# A nanobody against a Meiothermus DUF1320 protein

The nanobody covers a mostly helical surface of the DUF1320 domain-containing protein from Meiothermus, where aromatic and aliphatic side chains lie among charged ones. The starting design also reaches a neighbouring loop and a stretch near the target's C terminus.

Target sequence: MPYLDTAELKTRKREEAMRYALDPEASTWTTLVEARAQAALQDAADIIDSFVGQRYTLPLPPVRALKRVNADIAFYLILARRGFQEGTADDVVVRDYEEALKWLRLVAEGKAQIPADDGAPIPPGEAAGGVVSAEAKPEIKAAPRVFGRDKLKNW

Starting nanobody: QVQLQESGGGLVQPGGSLRLSCAASGSISRIILRGWYRQDPGKGRELVALIDSEGFTGYAGSVKGRFTISRDNAKNTVYLEMSSLKPEDTAVYYCNANALLRSGRVREFWGQGTQVTVSS

This is the structural model for those sequences.
């Protein structure tokens, strides 16, 4: 499940830009556009889960930090359908995507923690990765778990 | 401008192994993220494995411990080593790349897919 839905994505990102990228022939937010937006949100959530699942028991609650990176990654995936032009507003979209991946990597490495909405860190879920025992085991950078088995259809 | 070519699929018995390859060609400045996805007929694609520009890897829970993604930057190629294959791994496998092109554009690319069939 994504950390936010398409209604919330449309409040955070330019709806007209997404609609055009998802279907250049659509003049409104059609059922096809909606289905493709949902697929992008799910693909972005799968990317998030592949990183954070190394330290946290999934599923995680839809806290603000996870919603933000889900939206940034999904928006990137949507606009990538048309491609990006250097030196335009697209530079922000690419930058936000790269910063999201950098943060997710730091979380997976144990160098950053996911904040709950009250600002306190969410406790890591894996016993071997717990804050109390972090110095007691070697850093593991292998194979995170991902929940991506039920993806929306390809276009 | 950029093409992804998968190879290495085929028919294998349960418990067997395969290695998939995905070579990228074209005017690429930097690879941001590469991955493998798979799809059964009539279903959506599911993420299998990812590797980012720093070499950090991620895996779907269903393949963890059995599949390994790796890369050869000199050949611009990513690999998926699949072991302990199960009938449930039967799918068309697609490689994916998110890349900065030499033109300064960032694009997502998909390969044409390669069939993996696991059956006795």
């Amino acid at each position: 499940m994504p950390y936010l839905d398409t209604a919330e994505l449309k409040t955070r990102k330019r709806e007209e830009a997404m609609r055009y990228a998802l279907d250049p022939e659509a003049s409104t937010w059609t059922t096809l556009v909606e289905a493709r937006a949902q697929a992008a949100l799910q693909d972005a959530a799968d990317i998030i889960d592949s990183f954070v699942g190394q330290r946290y028991t999934l599923p995680l609650p839809p806290v603000r930090a996870l919603k933000r990176v889900n939206a940034d990654i999904a928006f990137y995936l949507i606009l990538a359908r048309r491609g990006f032009q250097e030196g335009t507003a697209d530079d922000v979209v690419v930058r936000d995507y790269e910063e999201a991946l950098k943060w997710l990597r730091l979380v997976a490495e144990g160098k950053a923690q996911i904040p709950a909405d009250d600002g306190a860190p969410i406790p890591p879920g894996e016993a071997a990765g717990g804050v109390v025992s972090a110095e007691a085991k070697p850093e593991i950078k292998a194979a995170p778990r991902v929940f991506g088995r039920d993806k929306l259809k390809n276009w | 401008q950029v093409q992804l070519q998968e190879s290495g699929g085929g028919l294998v018995q349960p418990g067997g192994s395969l290695r998939l390859s995905c070579a990228a060609s074209g005017s690429i400045s930097r690879i941001i993220l590469r991955g493998w996805y798979r799809q059964d007929p009539g279903k959506g694609r599911e993420l299998v494995a990812l590797i980012d520009s720093e070499g950090f890897t991620g895996y779907a829970g269903s393949v963890k411990g059995r599949f390994t993604i790796s890369r050869d930057n000199a050949k611009n190629t990513v690999y998926l080593e699949m072991s302990s294959l199960k009938p449930e791994d039967t799918a068309v496998y697609y490689c994916n790349a998110n890349a900065l092109l030499r033109s300064g554009r960032v694009r997502e690319f998909w390969g044409q897919g390669t069939q993996v069939t696991v059956s006795s």

Numbering is sequential along each chain and follows no antibody scheme. All structures and binding outcomes here are a model's predictions, not measurements. Each variant is compared with the parent sequence, the best design up to that point.

## L50D

L50D, in CDR2, is predicted to impair binding. Leu50 rests against the target's Ile47, while the aspartate variant cannot be placed reliably. A charge probably suits this nonpolar contact poorly.

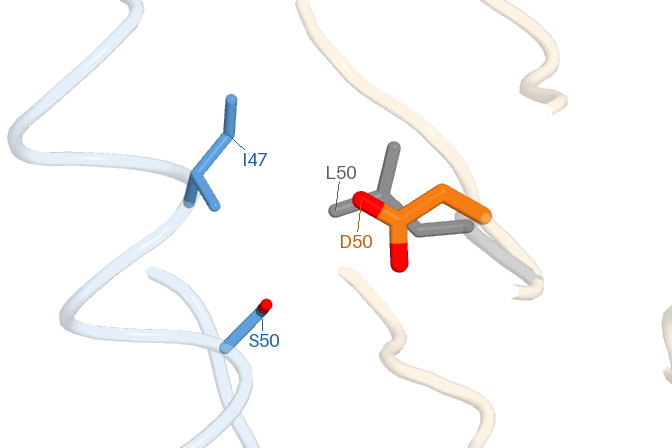
L50D laid onto the parent's pose, with the old side chain gray, the new one orange and target Ile47 and Ser50 blue. Here and below, any dashes link polar atoms that lie close in one sampled model; only those that persist from model to model count as bonds in the text.

## D52Q

D52Q, in CDR2, scores below the parent sequence. Asp52 grazes the target's Phe51 and Arg105, and the variant's pose is uncertain. Losing a negative charge near that arginine may be the cost.

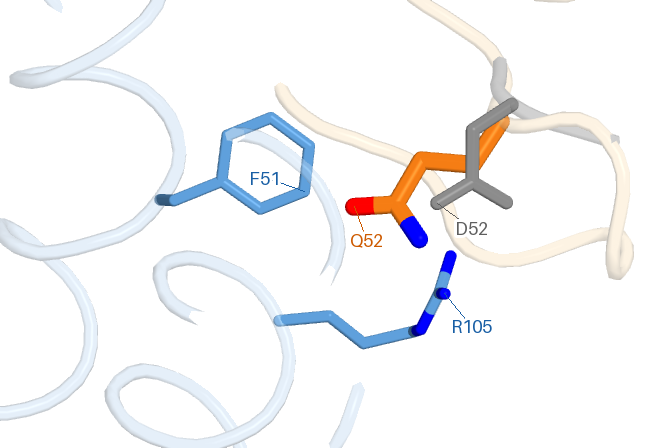
D52Q laid onto the parent's pose, beside target Phe51 and Arg105.

## G104S

G104S, in CDR3, is predicted to be neutral and is not kept. Gly104 only brushes the target's Glu86, which may leave room for serine, although the variant has no dependable pose to confirm this.

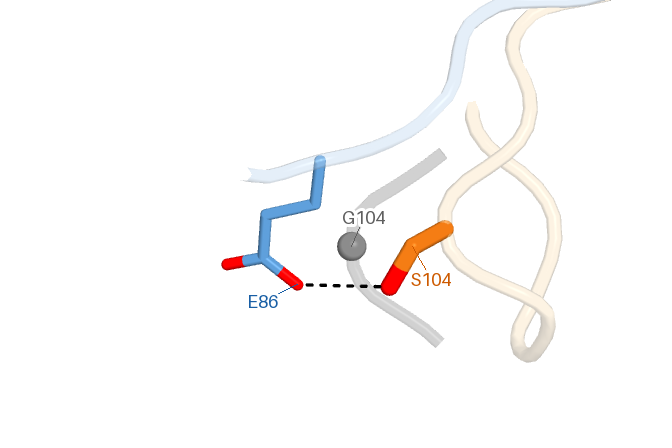
G104S beside target Glu86.

## I32H

I32H, in CDR1, ranks lower. Ile32 lies against the target's Tyr97. Histidine's contacts are unresolved, but its polar ring may be a poor substitute for an aliphatic surface.

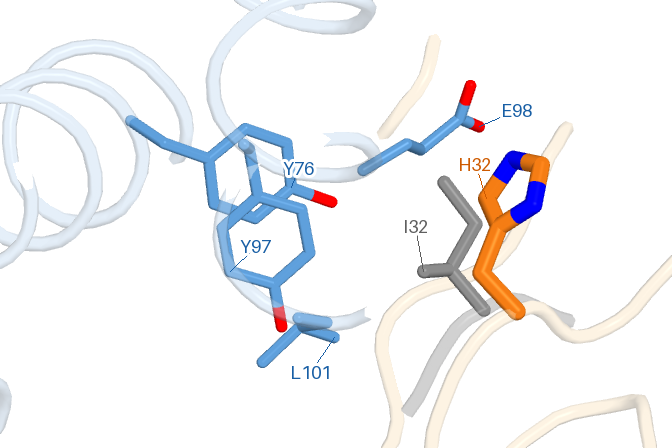
I32H with target Tyr76, Tyr97, Glu98 and Leu101.

## V106P

V106P, in CDR3, is expected to hurt. Val106 nestles among the target's Tyr76, Phe84 and Val94, and shares a backbone hydrogen bond with that phenylalanine. No reliable pose emerges, but proline lacks an amide hydrogen and constrains the backbone, so it could disrupt this pairing.

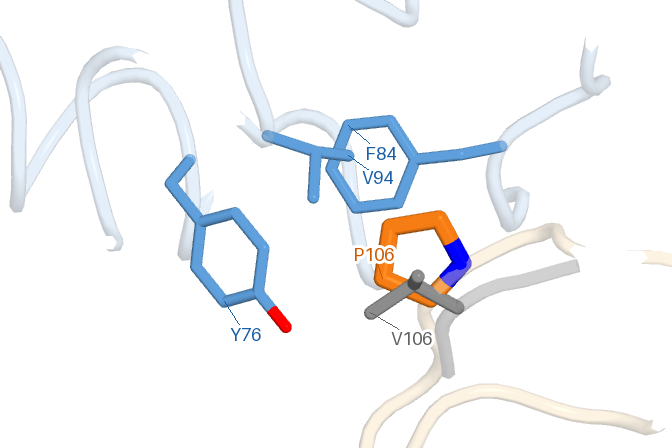
V106P laid onto the parent's pose, with target Tyr76, Phe84 and Val94.

## D52N

D52N is predicted to be deleterious. Asparagine nearly matches aspartate in shape, so the missing charge near the target's Arg105 is a likelier cause than size, though the variant's placement is uncertain.

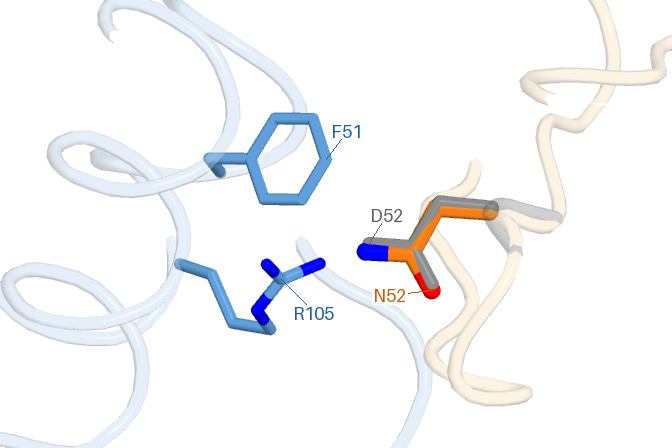
D52N laid onto the parent's pose, near target Phe51 and Arg105.

## E108S

E108S, in CDR3, scores below the parent sequence. Glu108 makes only glancing contact with the target's Leu77 and Ala80, and the variant has no settled pose. These contacts do not explain the result.

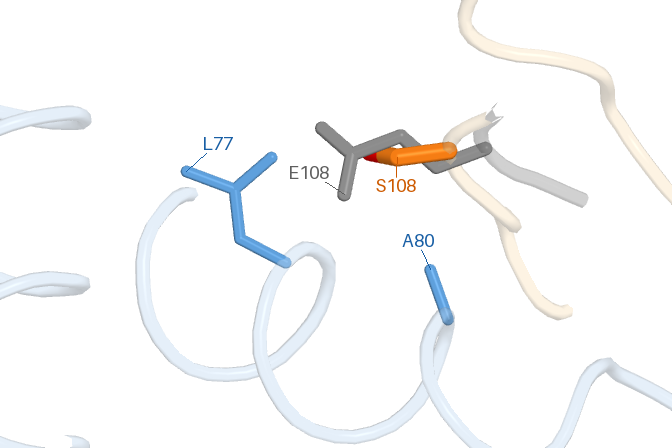
E108S laid onto the parent's pose, with target Leu77 and Ala80.

## G58M

With G58M, in CDR2, the design ranks lower. Gly58 skims the target's Ser50 and Pro144. Methionine cannot be located with confidence, and may need more room than this site offers.

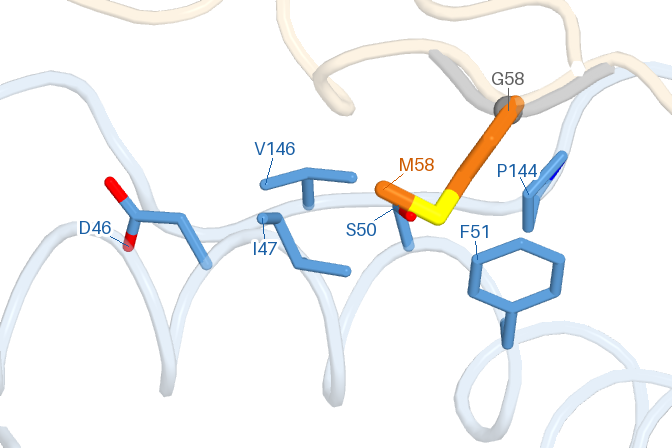
G58M laid onto the parent's pose, near target Ser50, Phe51 and Pro144.

## G58D

G58D is predicted to impair binding, and its pose is also uncertain. With both a nonpolar and a charged replacement disfavored, glycine's small size or backbone freedom probably matters.

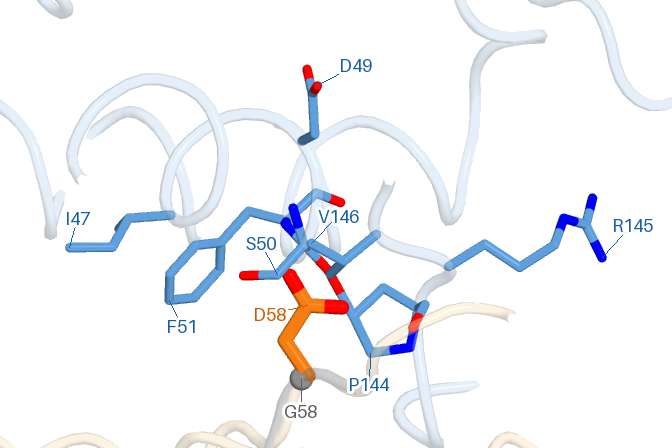
G58D laid onto the parent's pose, near target Asp49, Ser50 and Pro144.

## F56W

F56W, in CDR2, probably ranks lower. Phe56 is surrounded by the target's Phe51, Gln54, Arg105, Ala108 and Glu109. A larger ring may fit less well there, but no trustworthy pose shows how it sits.

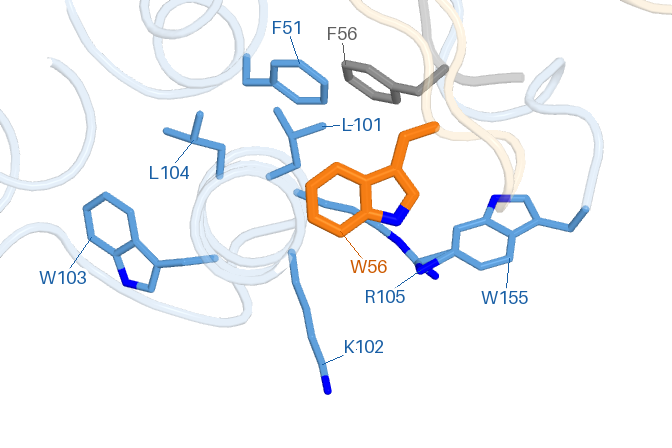
F56W with target residues including Phe51, Leu101 and Arg105.

## F56Q

F56Q is expected to hurt. Its contacts are unresolved, but flexible, polar glutamine lacks the flat face that Phe56 presents to the target's helices. The site seems to favor a ring of phenylalanine's size.

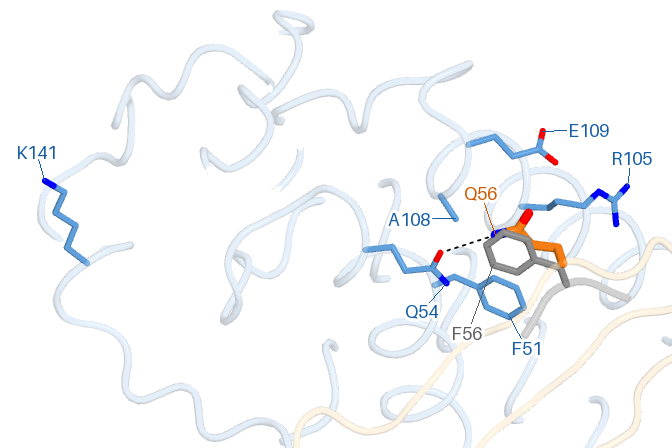
F56Q with target Phe51, Gln54, Arg105, Ala108 and Glu109.

## D52W

D52W scores below the parent sequence and yields no reliable pose. Tryptophan adds bulk near the target's Phe51 and Arg105. Like both amides, it also removes the negative charge, the simplest shared explanation.

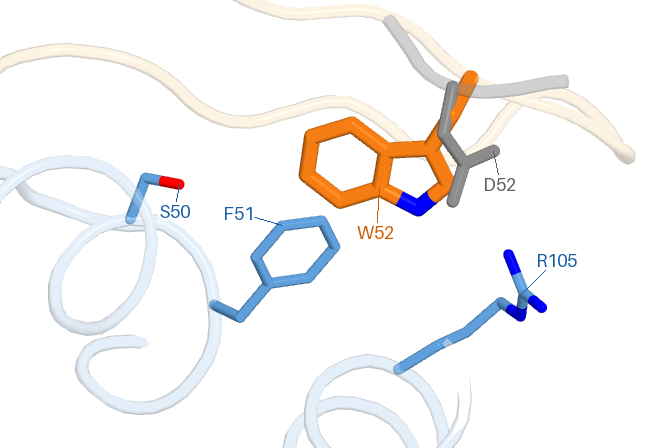
D52W laid onto the parent's pose, with target Ser50, Phe51 and Arg105.

## L50F

L50F is predicted to be deleterious. Phenylalanine preserves the nonpolar character that Leu50 brings to the target's Ile47, so its bulk or shape may be responsible. The variant's placement remains unclear.

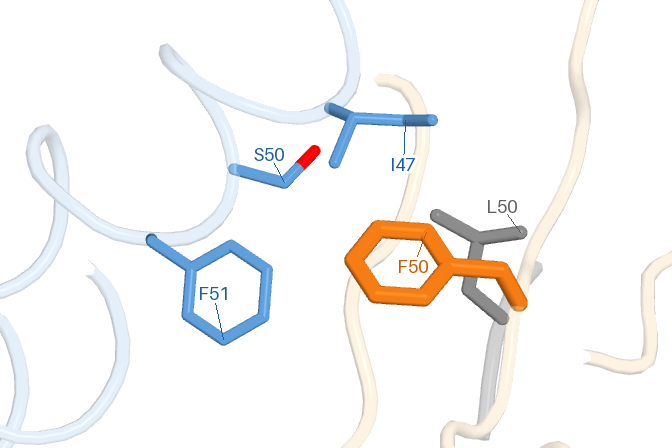
L50F with target Ile47, Ser50 and Phe51.

## Y59W

Y59W, in CDR2, ranks far higher and replaces the starting design as the parent sequence. Tyr59 pairs its backbone with that of the target's Val146. Trp59 instead forms a backbone hydrogen bond with the backbone of target Ser50 and leans on target Gln54, both helical residues.

The pose shifts, bringing binder Ile32 against target Glu98, binder Leu47 against target Ile47, and binder Leu50 against target Phe51. In CDR3, Arg105 loses its hydrogen bond to the backbone of target Arg82, and Arg107 leaves target Gly83. The broader indole ring may favor a closer seating on the helices that outweighs these losses.

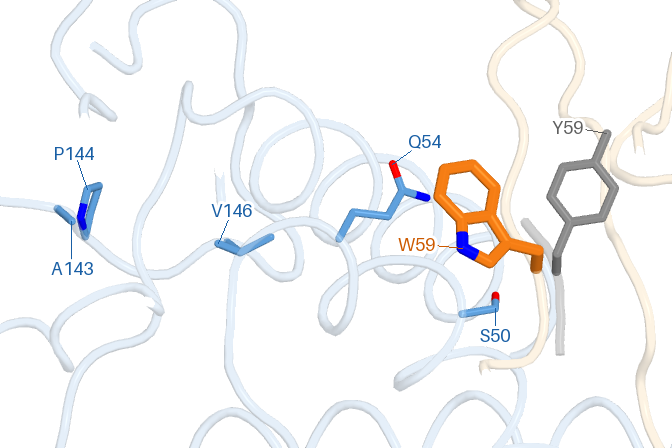
Y59W with target Ser50, Gln54, Ala143, Pro144 and Val146.

## L50V

L50V, added to Y59W, is predicted to improve binding and is carried forward. Leu50 contacts the target's Ile47 and Phe51, whereas the shorter valine keeps only Phe51.

The nanobody shifts again, and CDR3 gains hydrogen bonds. The backbone of Ser103 reaches target Gln85, Gly104 pairs backbone to backbone with target Glu86, and binder Arg105 recovers its bond to the backbone of target Arg82. A smaller side chain that stays nonpolar may let the binder settle against helices and loop together. This fits the aspartate and phenylalanine results, although those come from the earlier parent sequence.

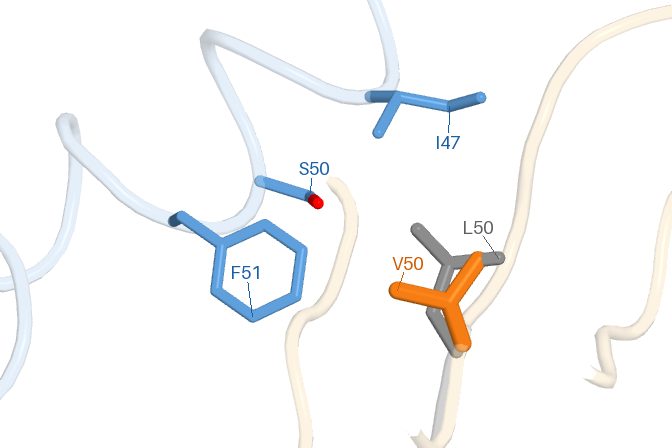
L50V with target Ile47, Ser50 and Phe51.

## L33W

L33W, in CDR1, scores far below the parent sequence. Leu33 rests on the target's Leu101, but tryptophan finds no steady target contact. In the shifted pose, binder Arg30 loses its salt bridge to target Glu98, and binder Ile32 leaves target Tyr97 and Glu98. The large ring probably displaces CDR1, and a new salt bridge between binder Arg34 and target Asp43 does not appear to compensate.

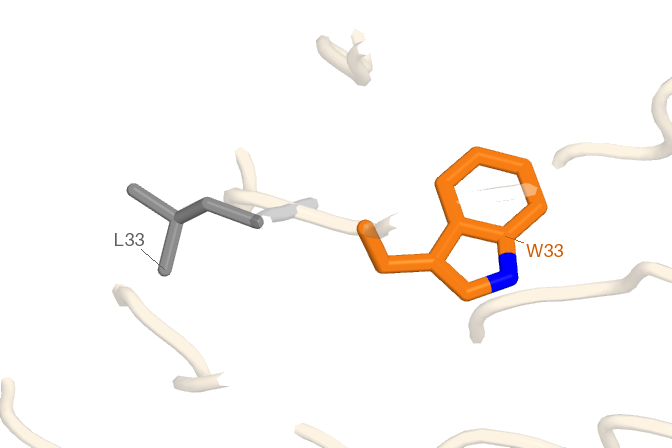
L33W, with the parent binder laid onto the new pose and no target residue close enough to draw.

## G104T

G104T is predicted to impair binding strongly. Threonine presses against the target's Glu86 but loses the backbone hydrogen bond that glycine makes there. The pose shifts, and binder Ser103 also loses its bond to target Gln85. A branched side chain may distort this part of CDR3. The neutral G104S result is compatible with that reading, since serine is smaller and its parent sequence lacks both bonds.

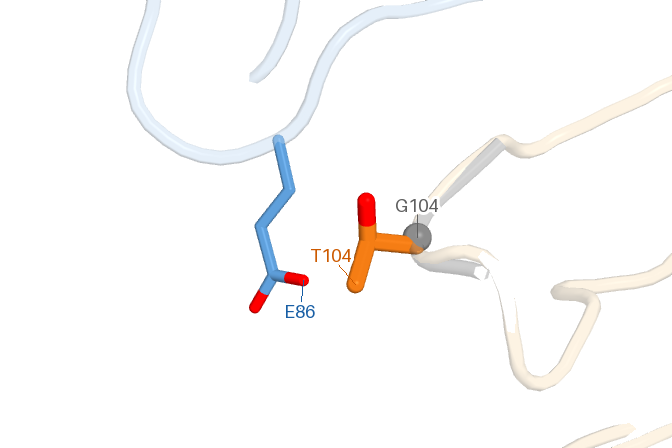
G104T beside target Glu86, with the parent binder laid onto the new pose.

## The design with L50V and Y59W

The best design carries L50V and Y59W and ranks far higher than the start, with a confidently predicted interface.

Final nanobody: QVQLQESGGGLVQPGGSLRLSCAASGSISRIILRGWYRQDPGKGRELVAVIDSEGFTGWAGSVKGRFTISRDNAKNTVYLEMSSLKPEDTAVYYCNANALLRSGRVREFWGQGTQVTVSS

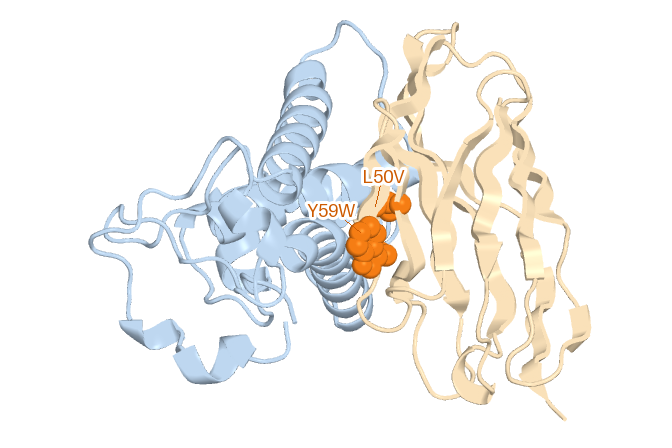
The final complex, with the target pale blue, the binder pale orange and the side chains changed by L50V and Y59W as orange spheres.

## What this target wants from a binder

On the helices, the predictions favor a CDR2 with carefully sized nonpolar side chains. Binder Phe56 sits among target Phe51, Gln54, Arg105, Ala108 and Glu109. Binder Trp59 lies on target Gln54, and with it in place, compact Val50 is preferred beside target Phe51. Binder position 58 favors glycine, and position 52 favors aspartate, which forms a salt bridge with target Arg105 in the final model.

CDR1 contributes aliphatic Ile32 and Leu33 against target Tyr97 and Leu101, plus a salt bridge from Arg30 to target Glu98. In the framework, Leu47 covers target Asp46 and Ile47, and Arg45 pairs with target Asp43, though no variant tests these framework positions.

At the target's loop from Gly83 to Glu86, the predictions favor backbone hydrogen bonds from binder Ser103, Gly104 and Val106. The valine side chain also meets target Tyr76, Phe84 and Val94, and binder Glu108 is preferred to serine for reasons that remain unclear.

The predictions argue against added bulk at binder positions 33, 50 and 58, and probably 56. They also disfavor a negative charge at 50 or 58, loss of the charge at 52, polar replacements at 32 and 56, and threonine at 104 or proline at 106 where the two backbones pair.